An antibody Fv against a peptidase C-terminal domain protein

A proline set in a beta strand, offering a nonpolar ring but no backbone NH, was the most distinctive residue of the site. It belonged to the target, a peptidase C-terminal archaeal/bacterial domain-containing protein from Bacteroidota.

Target sequence: MKKAIYSIFVVGLFFLLSGTANGQCNPEQFTDACIPKLASGFNFLKSYKIDGQGGAKNKVEYSYVFTKGTQYMINVCATGESTDGIVVSLFDSNRNQVASSKLNGQYISAIAYPCNTTGIYYIQYTFDNSAQFCGGSALGFKR

Starting Fv: VH: QVQLVQSGAEVKKPGASVKVSCKASGYIFTTSYIHWVRQAPGQGLEWMGYIDPFNGDTKYNEKFKGKATMTSDTSASTAYMELSSLRSDDTAVYYCARDLAWSGVLAYWGQGTTVTVSS VL: DIVMTQSPSTLSASVGDRVTITCKASQSIGTRLAWYQQKPGKAPKLLISDLIPGLSGVPSRFSGSGSGTEFTLTISSLQPDDFATYFCQQYYTESLTFGQGTKLEIK

This is the structural model for those sequences.
């Protein structure tokens, strides 16, 4: 009886841990990894969590006020050697796209935006044929 | 289509100056640095510095401070590099290159400009 | 300055061979390394960096690996078009440095 009880508890505990691990994105490792990947000379402003909830979300969006005359960089970090399929796009206050990390079918792990107009900008992460739905991002600036 | 088109080959005497141009097209000129890279005959690649077309900031390899002057004209989408007090060991091919997102990853290169310094 | 040292300086190989070129940095540069191919009389061409994975126009037989101070470029099955000189370059600092180059010659 005791041996069967211990076997059941070990299997049950492992099953619970597997269920919770599969159901959650832990983006802090990726936001932390992205901060030092800002280009040399850029100062860290803010990090963003990218949680597509296993594909249930097709878009994750944040906003930030950009200042005229400031250069901004936004990078993406994710599991593995590639961020293929996670696209960051930047929109101005009129919702016009002004930058994207996808160029002619290629994924670049960062975007650059030299700001010429002060205002609210929308930082949008989308999942384009992606097997990855969990990542992190850092926003940096240079004056 | 991103393109960097450099000025033509130059033949100069020792002590002269030369100004090489690099005209950019197919992207927003202020979204990257323009780097200059030297390659002497039969030799490797040597980074000379960059200019930031957004604000005119420059960074030079210490070896080329006082030799090279990098400028840009944003309205013409053109970067320039001037070499002064030319010597025979300044004979090389000079490339301009655009990086990605100010990173130093040199994704696009001009065709190169041969500068020959001979008496 | 961060010194980049490539080995070998010259490599002779046959079509179909798997070849590797190594690049060592004088200090840790994380993953901030790029590889370039240069054919005689032409400008260098970017092959690999972690900033642009899957660069269009680069054959899948080219791959890069490594972090910290030691990096490799691998060509899984050498083709005649791969005759060239290969350069590594660190972009960890704003002051870029290249390796001295590796000339790949086809036997």
């Amino acid at each position: 009886m005791k041996k069967a009880i211990y076997s059941i508890f070990v299997v049950g505990l492992f099953f619970l841990l597997s269920g919770t691990a599969n159901g959650q994105c832990n983006p802090e490792q990726f936001t932390d990894a992205c901060i030092p990947k800002l280009a040399s000379g850029f100062n860290f402003l803010k990090s963003y969590k990218i949680d597509g909830q296993g594909g249930a979300k097709n878009k994750v969006e944040y906003s930030y006020v950009f200042t005229k005359g400031t250069q901004y960089m936004i990078n993406v970090c994710a599991t593995g050697e590639s961020t293929d399929g996670i696209v960051v796009s930047l929109f101005d206050s009129n919702r016009n796209q002004v930058a994207s990390s996808k160029l002619n079918g290629q994924y670049i792990s960062a975007i650059a935006y030299p700001c010429n107009t002060t205002g609210i900008y929308y930082i949008q992460y989308t999942f384009d044929n992606s097997a990855q739905f969990c990542g992190g991002s850092a926003l940096g600036f240079k004056r | 289509q991103v393109q960097l088109v450099q000025s033509g080959a130059e033949v100069k005497k020792p002590g002269a100056s030369v100004k090489v141009s690099c005209k950019a097209s197919g992207y927003i000129f202020t979204t990257s640095y323009i780097h200059w890279v030297r390659q002497a005959p039969g030799q490797g690649l040597e980074w000379m510095g960059y200019i930031d077309p957004f604000n005119g900031d420059t960074k030079y390899n210490e070896k080329f401070k006082g030799k090279a002057t990098m400028t840009s004209d944003t309205s013409a989408s053109t970067a320039y590099m001037e070499l002064s007090s030319l010597r025979s060991d300044d004979t090389a091919v000079y490339y301009c290159a655009r990086d990605l997102a100010w990173s130093g990853v040199l994704a696009y290169w001009g065709q190169g400009t041969t500068v020959t310094v001979s008496s | 300055d961060i010194v980049m040292t490539q080995s070998p300086s010259t490599l002779s190989a046959s079509v179909g061979d798997r070849v590797t070129i190594t690049c060592k940095a004088s200090q840790s540069i994380g993953t901030r390394l790029a590889w370039y191919q240069q054919k005689p009389g032409k400008a260098p061409k970017l092959l690999i960096s972690d900033l642009i994975p899957g660069l269009s126009g680069v054959p899948s037989r080219f791959s890069g690996s490594g972090s910290g101070t030691e990096f490799t470029l691998t060509i899984s099955s050498l083709q005649p078009d791969d005759f060239a000189t290969y350069f590594c370059q660190q972009y960890y600092t704003e002051s870029l440095t290249f390796g001295q180059g590796t000339k790949l010659e086809i036997k």

Numbering runs sequentially along each chain, not by an antibody scheme. All structures and outcomes here are computed predictions, plausible but untested by experiment.

At the start, that proline, target P114, lay against heavy-chain T31, F54 and W102, while heavy-chain Y33 and D52 engaged target K142. The light chain met target residues 36–40 and 106–109. This Fv was the first working design, and each new design was compared with the working design of the moment.

Heavy-chain A101M/W102F, in CDR-H3, was predicted to be strongly deleterious. The alanine had lightly touched target A39, M73 and A110–A112, and the tryptophan had rested on target F42, Q71, A112 and P114. No reliable complex could be modelled afterwards. Methionine may have crowded a tight space, or the smaller ring may have covered too little surface.

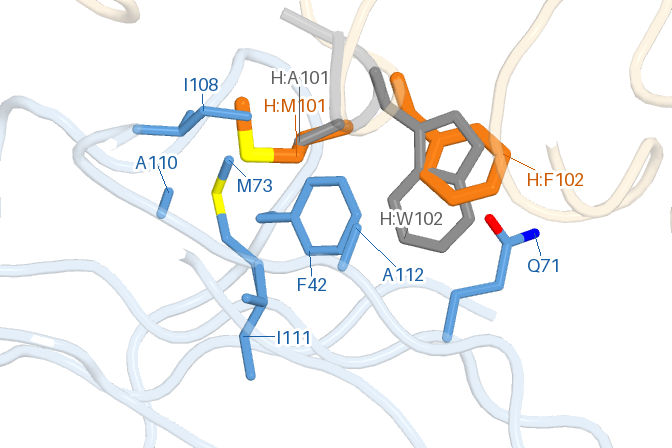
Heavy-chain A101M/W102F near target F42, Q71, M73 and A112, with old side chains gray, new ones orange and target residues blue. In every panel, a dashed line is a polar contact in that particular model; the discussion ignores those that don't recur across predictions.

Light-chain P53I, in CDR-L2, was far inferior by the score. The proline had grazed target S82–D84, Y107 and S109. Isoleucine packed against target E81 and made a backbone-to-backbone hydrogen bond with target Y107, but light-chain S56 lost its backbone bond to target Q106. Proline's rigidity may have held the loop in a shape worth more than the new contacts.

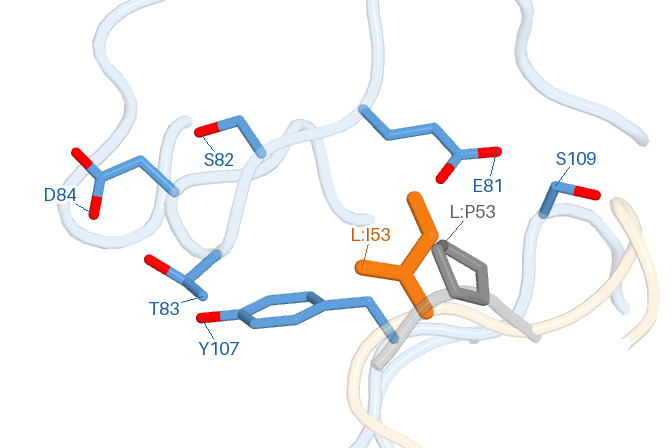
Light-chain P53I beside target E81–D84, Y107 and S109.

The heavy-chain pair T31R/A101I was expected to hurt badly. The threonine, in CDR-H1, had leaned on target P114, and the altered Fv could not be placed with confidence. Both enlargements of heavy-chain A101 had now fared poorly, suggesting limited room near target M73 and A110–A112, although neither was tested alone.

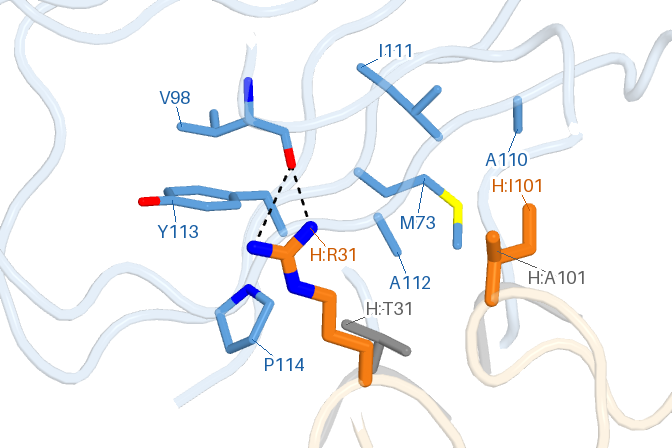
Heavy-chain T31R/A101I with target M73 and A110–P114.

Light-chain G54R was predicted to be beneficial and entered the working design. This CDR-L2 position kept its backbone hydrogen bond to target Q106, while light-chain D50 lost one to target S109, so these contacts did not explain the gain. Attraction between the arginine and the nearby acidic target D84 was a plausible cause.

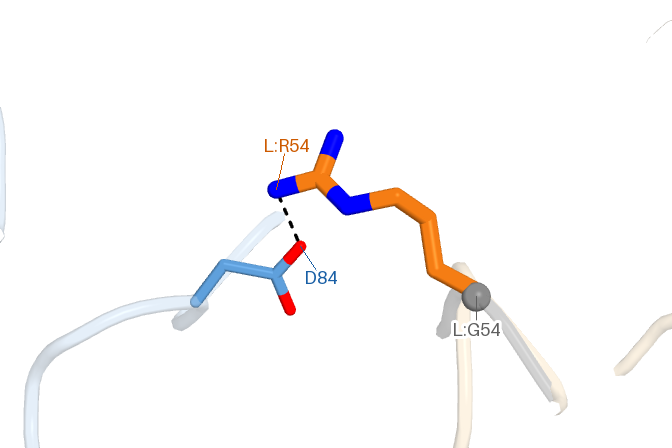
Light-chain G54R and target D84.

Heavy-chain S103M with light-chain R32K was superior by the score, and both substitutions were carried forward. Where serine had only brushed target A39, methionine packed against target A39 and M73, a nonpolar patch suited to a flexible hydrophobic side chain. In CDR-L1, lysine preserved arginine's hydrogen bonds to the backbone of target P36 and L38, and still lay against target K37 without bonding to its backbone. The added packing may have driven the gain, but the two effects were not separated.

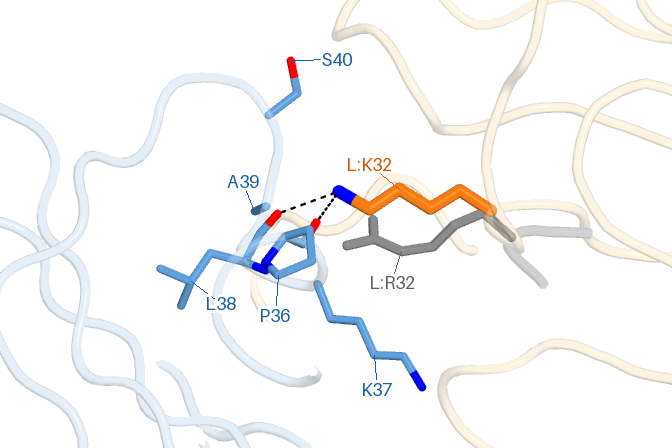
Light-chain R32K alongside target P36–S40.

Combining heavy-chain N55D/M103Q with light-chain K32S was predicted to be deleterious. The aspartate in CDR-H2, like the asparagine before it, hardly reached target Q71. Glutamine kept the packing on target A39 and M73 and added a hydrogen bond to the backbone of target K37, and heavy-chain D57 gained a salt bridge with target K142. Serine, however, retained none of the lysine's contacts, a loss that may have outweighed those additions.

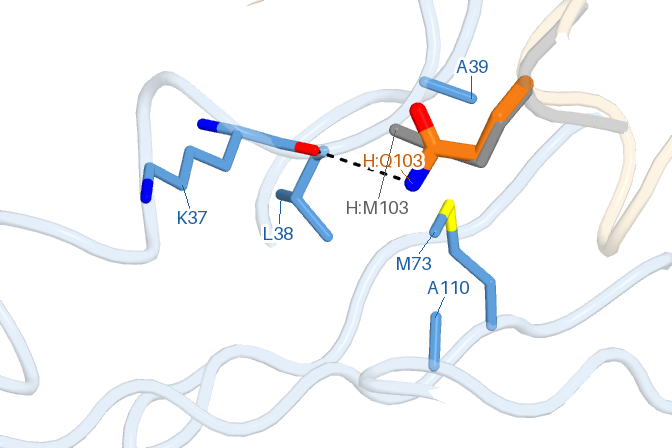
Heavy-chain M103Q among target K37, L38, A39 and M73.

Heavy-chain T31S was predicted to be neutral and was not adopted. Serine rested on target P114 as threonine had, suggesting that the extra methyl group contributed little.

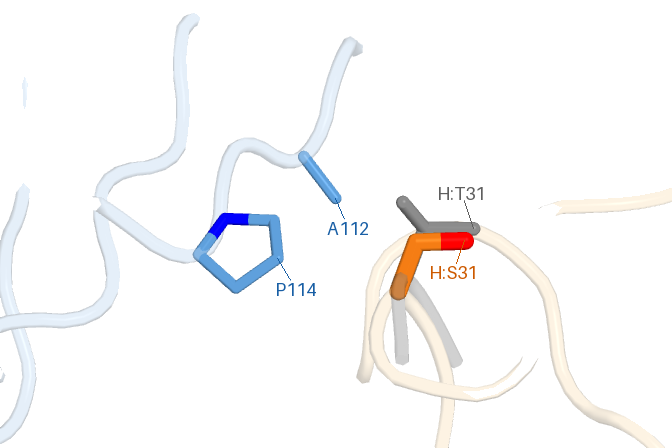
Heavy-chain T31S next to target A112 and P114.

A design pairing heavy-chain T31L with light-chain L51D was far inferior by the score. Light-chain L51 had packed against target I108 and S109 and hydrogen-bonded to the latter through its backbone. No dependable arrangement emerged for the new pair. A carboxylate beside the target's isoleucine would probably be costly to desolvate, though a bulkier residue against target P114 could also have been responsible.

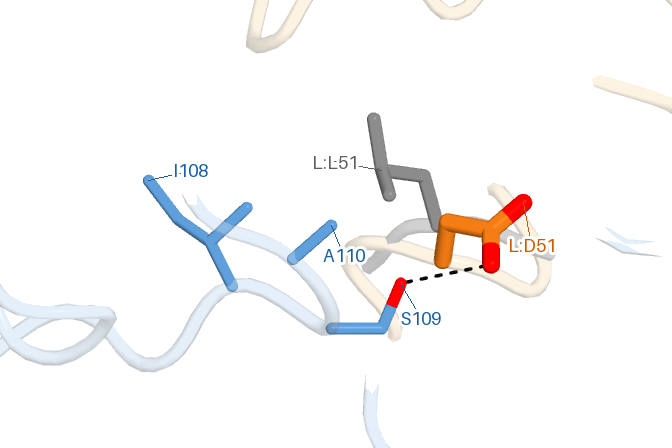
Light-chain L51D facing target I108, S109 and A110.

Heavy-chain T31S/N55R was about level by the score, leaving the working design unchanged. Serine again met target P114. Arginine reached farther than asparagine, lying against target Q71 and R143 and donating a hydrogen bond to the backbone of target G69. These additional contacts brought no evident advantage.

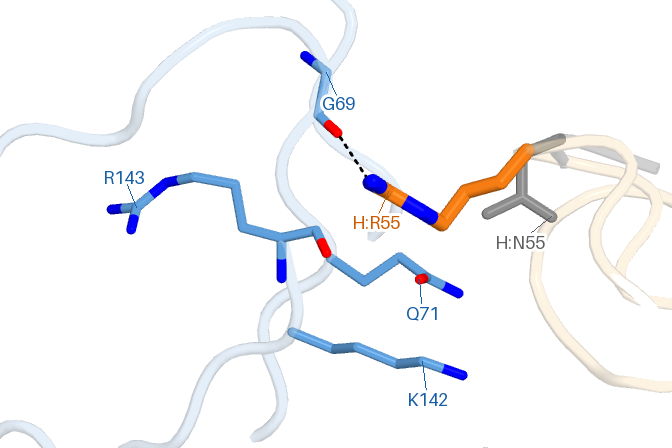
Heavy-chain N55R with target G69, Q71, K142 and R143.

Heavy-chain M103V together with light-chain S56R was expected to hurt severely. The methionine had covered target A39 and M73, and the serine's backbone had bonded to target Q106. The new complex was too uncertain to interpret. Short, branched valine may have failed to reach the patch, or arginine may have disturbed CDR-L2.

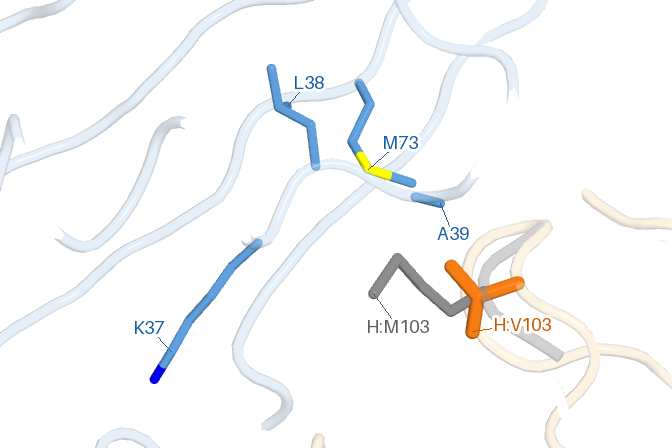
Heavy-chain M103V near target K37, L38, A39 and M73.

Heavy-chain R98M, at the base of CDR-H3, was expected to make little difference and was not kept. Arginine had only skimmed target L103, and methionine made no lasting contact, consistent with a peripheral position.

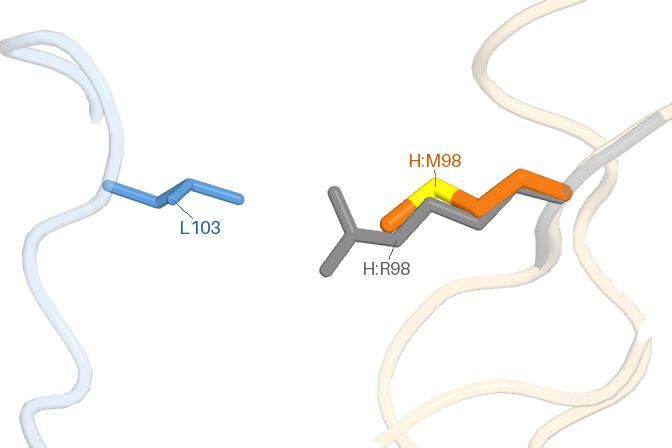
Heavy-chain R98M and target L103.

For heavy-chain Y50F/L100S, the prediction was strongly deleterious. The tyrosine had made only glancing contact with target K142, as had the leucine with target I108, and the variant had no trustworthy placement. Such slight contacts did not account for the result. Either residue may instead have supported the shape of the binding loops.

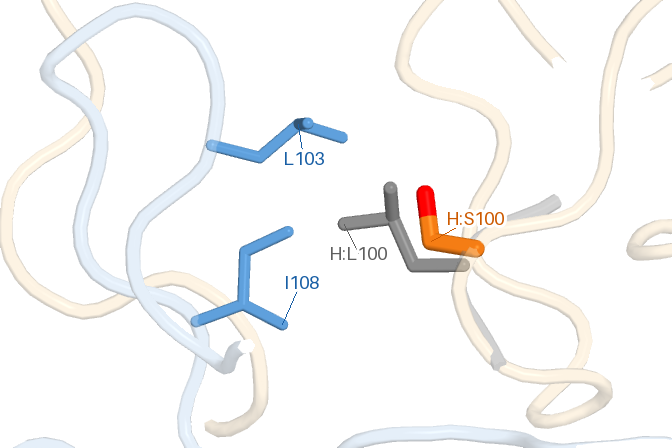
Heavy-chain L100S beside target L103 and I108.

Heavy-chain W102G was far inferior by the score. In the working design, the indole had spread across target F42, Q71, A112, Y113 and P114, and with glycine no convincing complex formed. This single substitution isolated the tryptophan's importance, which probably arose from its broad packing surface, although glycine could also have loosened CDR-H3.

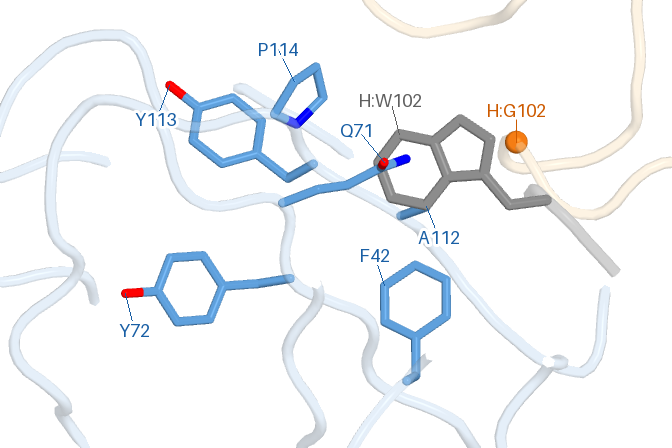
Heavy-chain W102G against target F42, Q71 and A112–P114.

Heavy-chain T30V with light-chain L55S/S56N was expected to hurt. The first two positions stayed in marginal contact with target P114 and Q106, respectively. Asparagine lost the serine's backbone hydrogen bond to target Q106, and light-chain I52 no longer packed against target I108, suggesting that CDR-L2 had shifted.

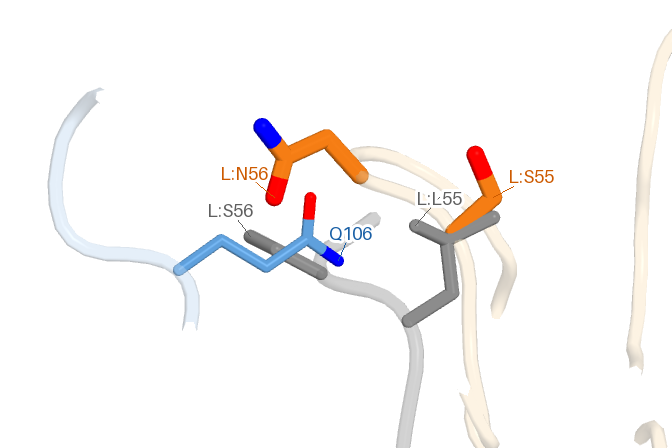
Light-chain L55S/S56N near target Q106.

Heavy-chain I28T/N55R with light-chain T93S was predicted to be beneficial and became the working design. Heavy-chain position 28 had no stable target contact before or after, and light-chain position 93 remained at the edge of target S40. The arginine packed against target Q71 and R143 and hydrogen-bonded to the latter's backbone. It supplied the visible change, but had been neutral alongside heavy-chain T31S, so it could not take the credit alone.

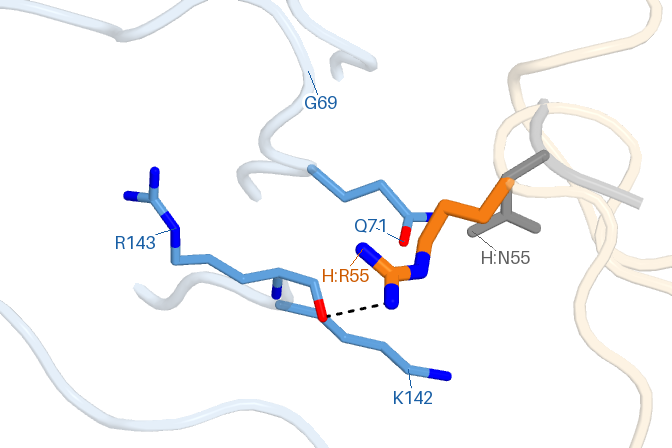
Heavy-chain N55R among target G69, Q71, K142 and R143.

That design was the best overall and far superior to the start by the score. It carried heavy-chain I28T/N55R/S103M and light-chain R32K/G54R/T93S. Its confidently modelled interface included salt bridges from light-chain R54, D50 and E94 to target D84, K37 and K142, respectively.

Final Fv: VH: QVQLVQSGAEVKKPGASVKVSCKASGYTFTTSYIHWVRQAPGQGLEWMGYIDPFRGDTKYNEKFKGKATMTSDTSASTAYMELSSLRSDDTAVYYCARDLAWMGVLAYWGQGTTVTVSS VL: DIVMTQSPSTLSASVGDRVTITCKASQSIGTKLAWYQQKPGKAPKLLISDLIPRLSGVPSRFSGSGSGTEFTLTISSLQPDDFATYFCQQYYSESLTFGQGTKLEIK

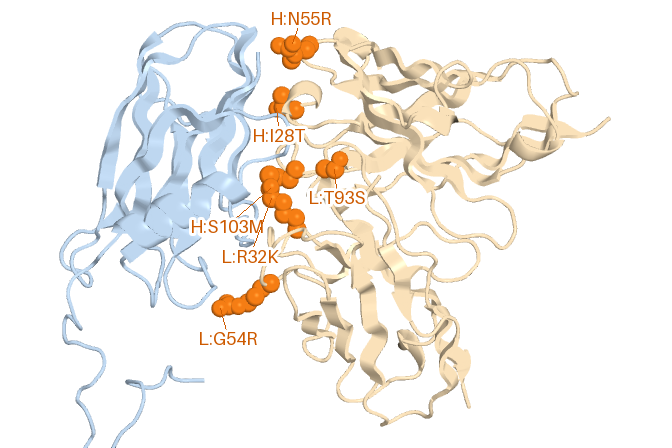
The whole final complex, with the target pale blue, the binder pale orange and side chains that differ from the start as orange spheres.

The predictions favored a nonpolar center, with tryptophan at heavy-chain 102 over target F42 and A112–P114 and, less certainly, methionine at heavy-chain 103 over target A39 and M73. Heavy-chain 101 appeared to need a small residue, and heavy-chain 31 accepted threonine or serine. Heavy-chain Y33, D52 and F54 kept their places at the interface but were never varied. Around this center, the favored design offered a long, positive hydrogen-bond donor at light-chain 32 to the backbone of target P36 and L38, arginine at light-chain 54 to target D84, and hydrophobic light-chain 51 and 52 to target I108. The predictions disfavored removing the tryptophan's side chain or exchanging light-chain P53 for isoleucine. On the weaker evidence of combined substitutions, they also argued against bulk at heavy-chain 31 and 101, charge at light-chain 51, and changes at heavy-chain Y50 and L100 or light-chain S56.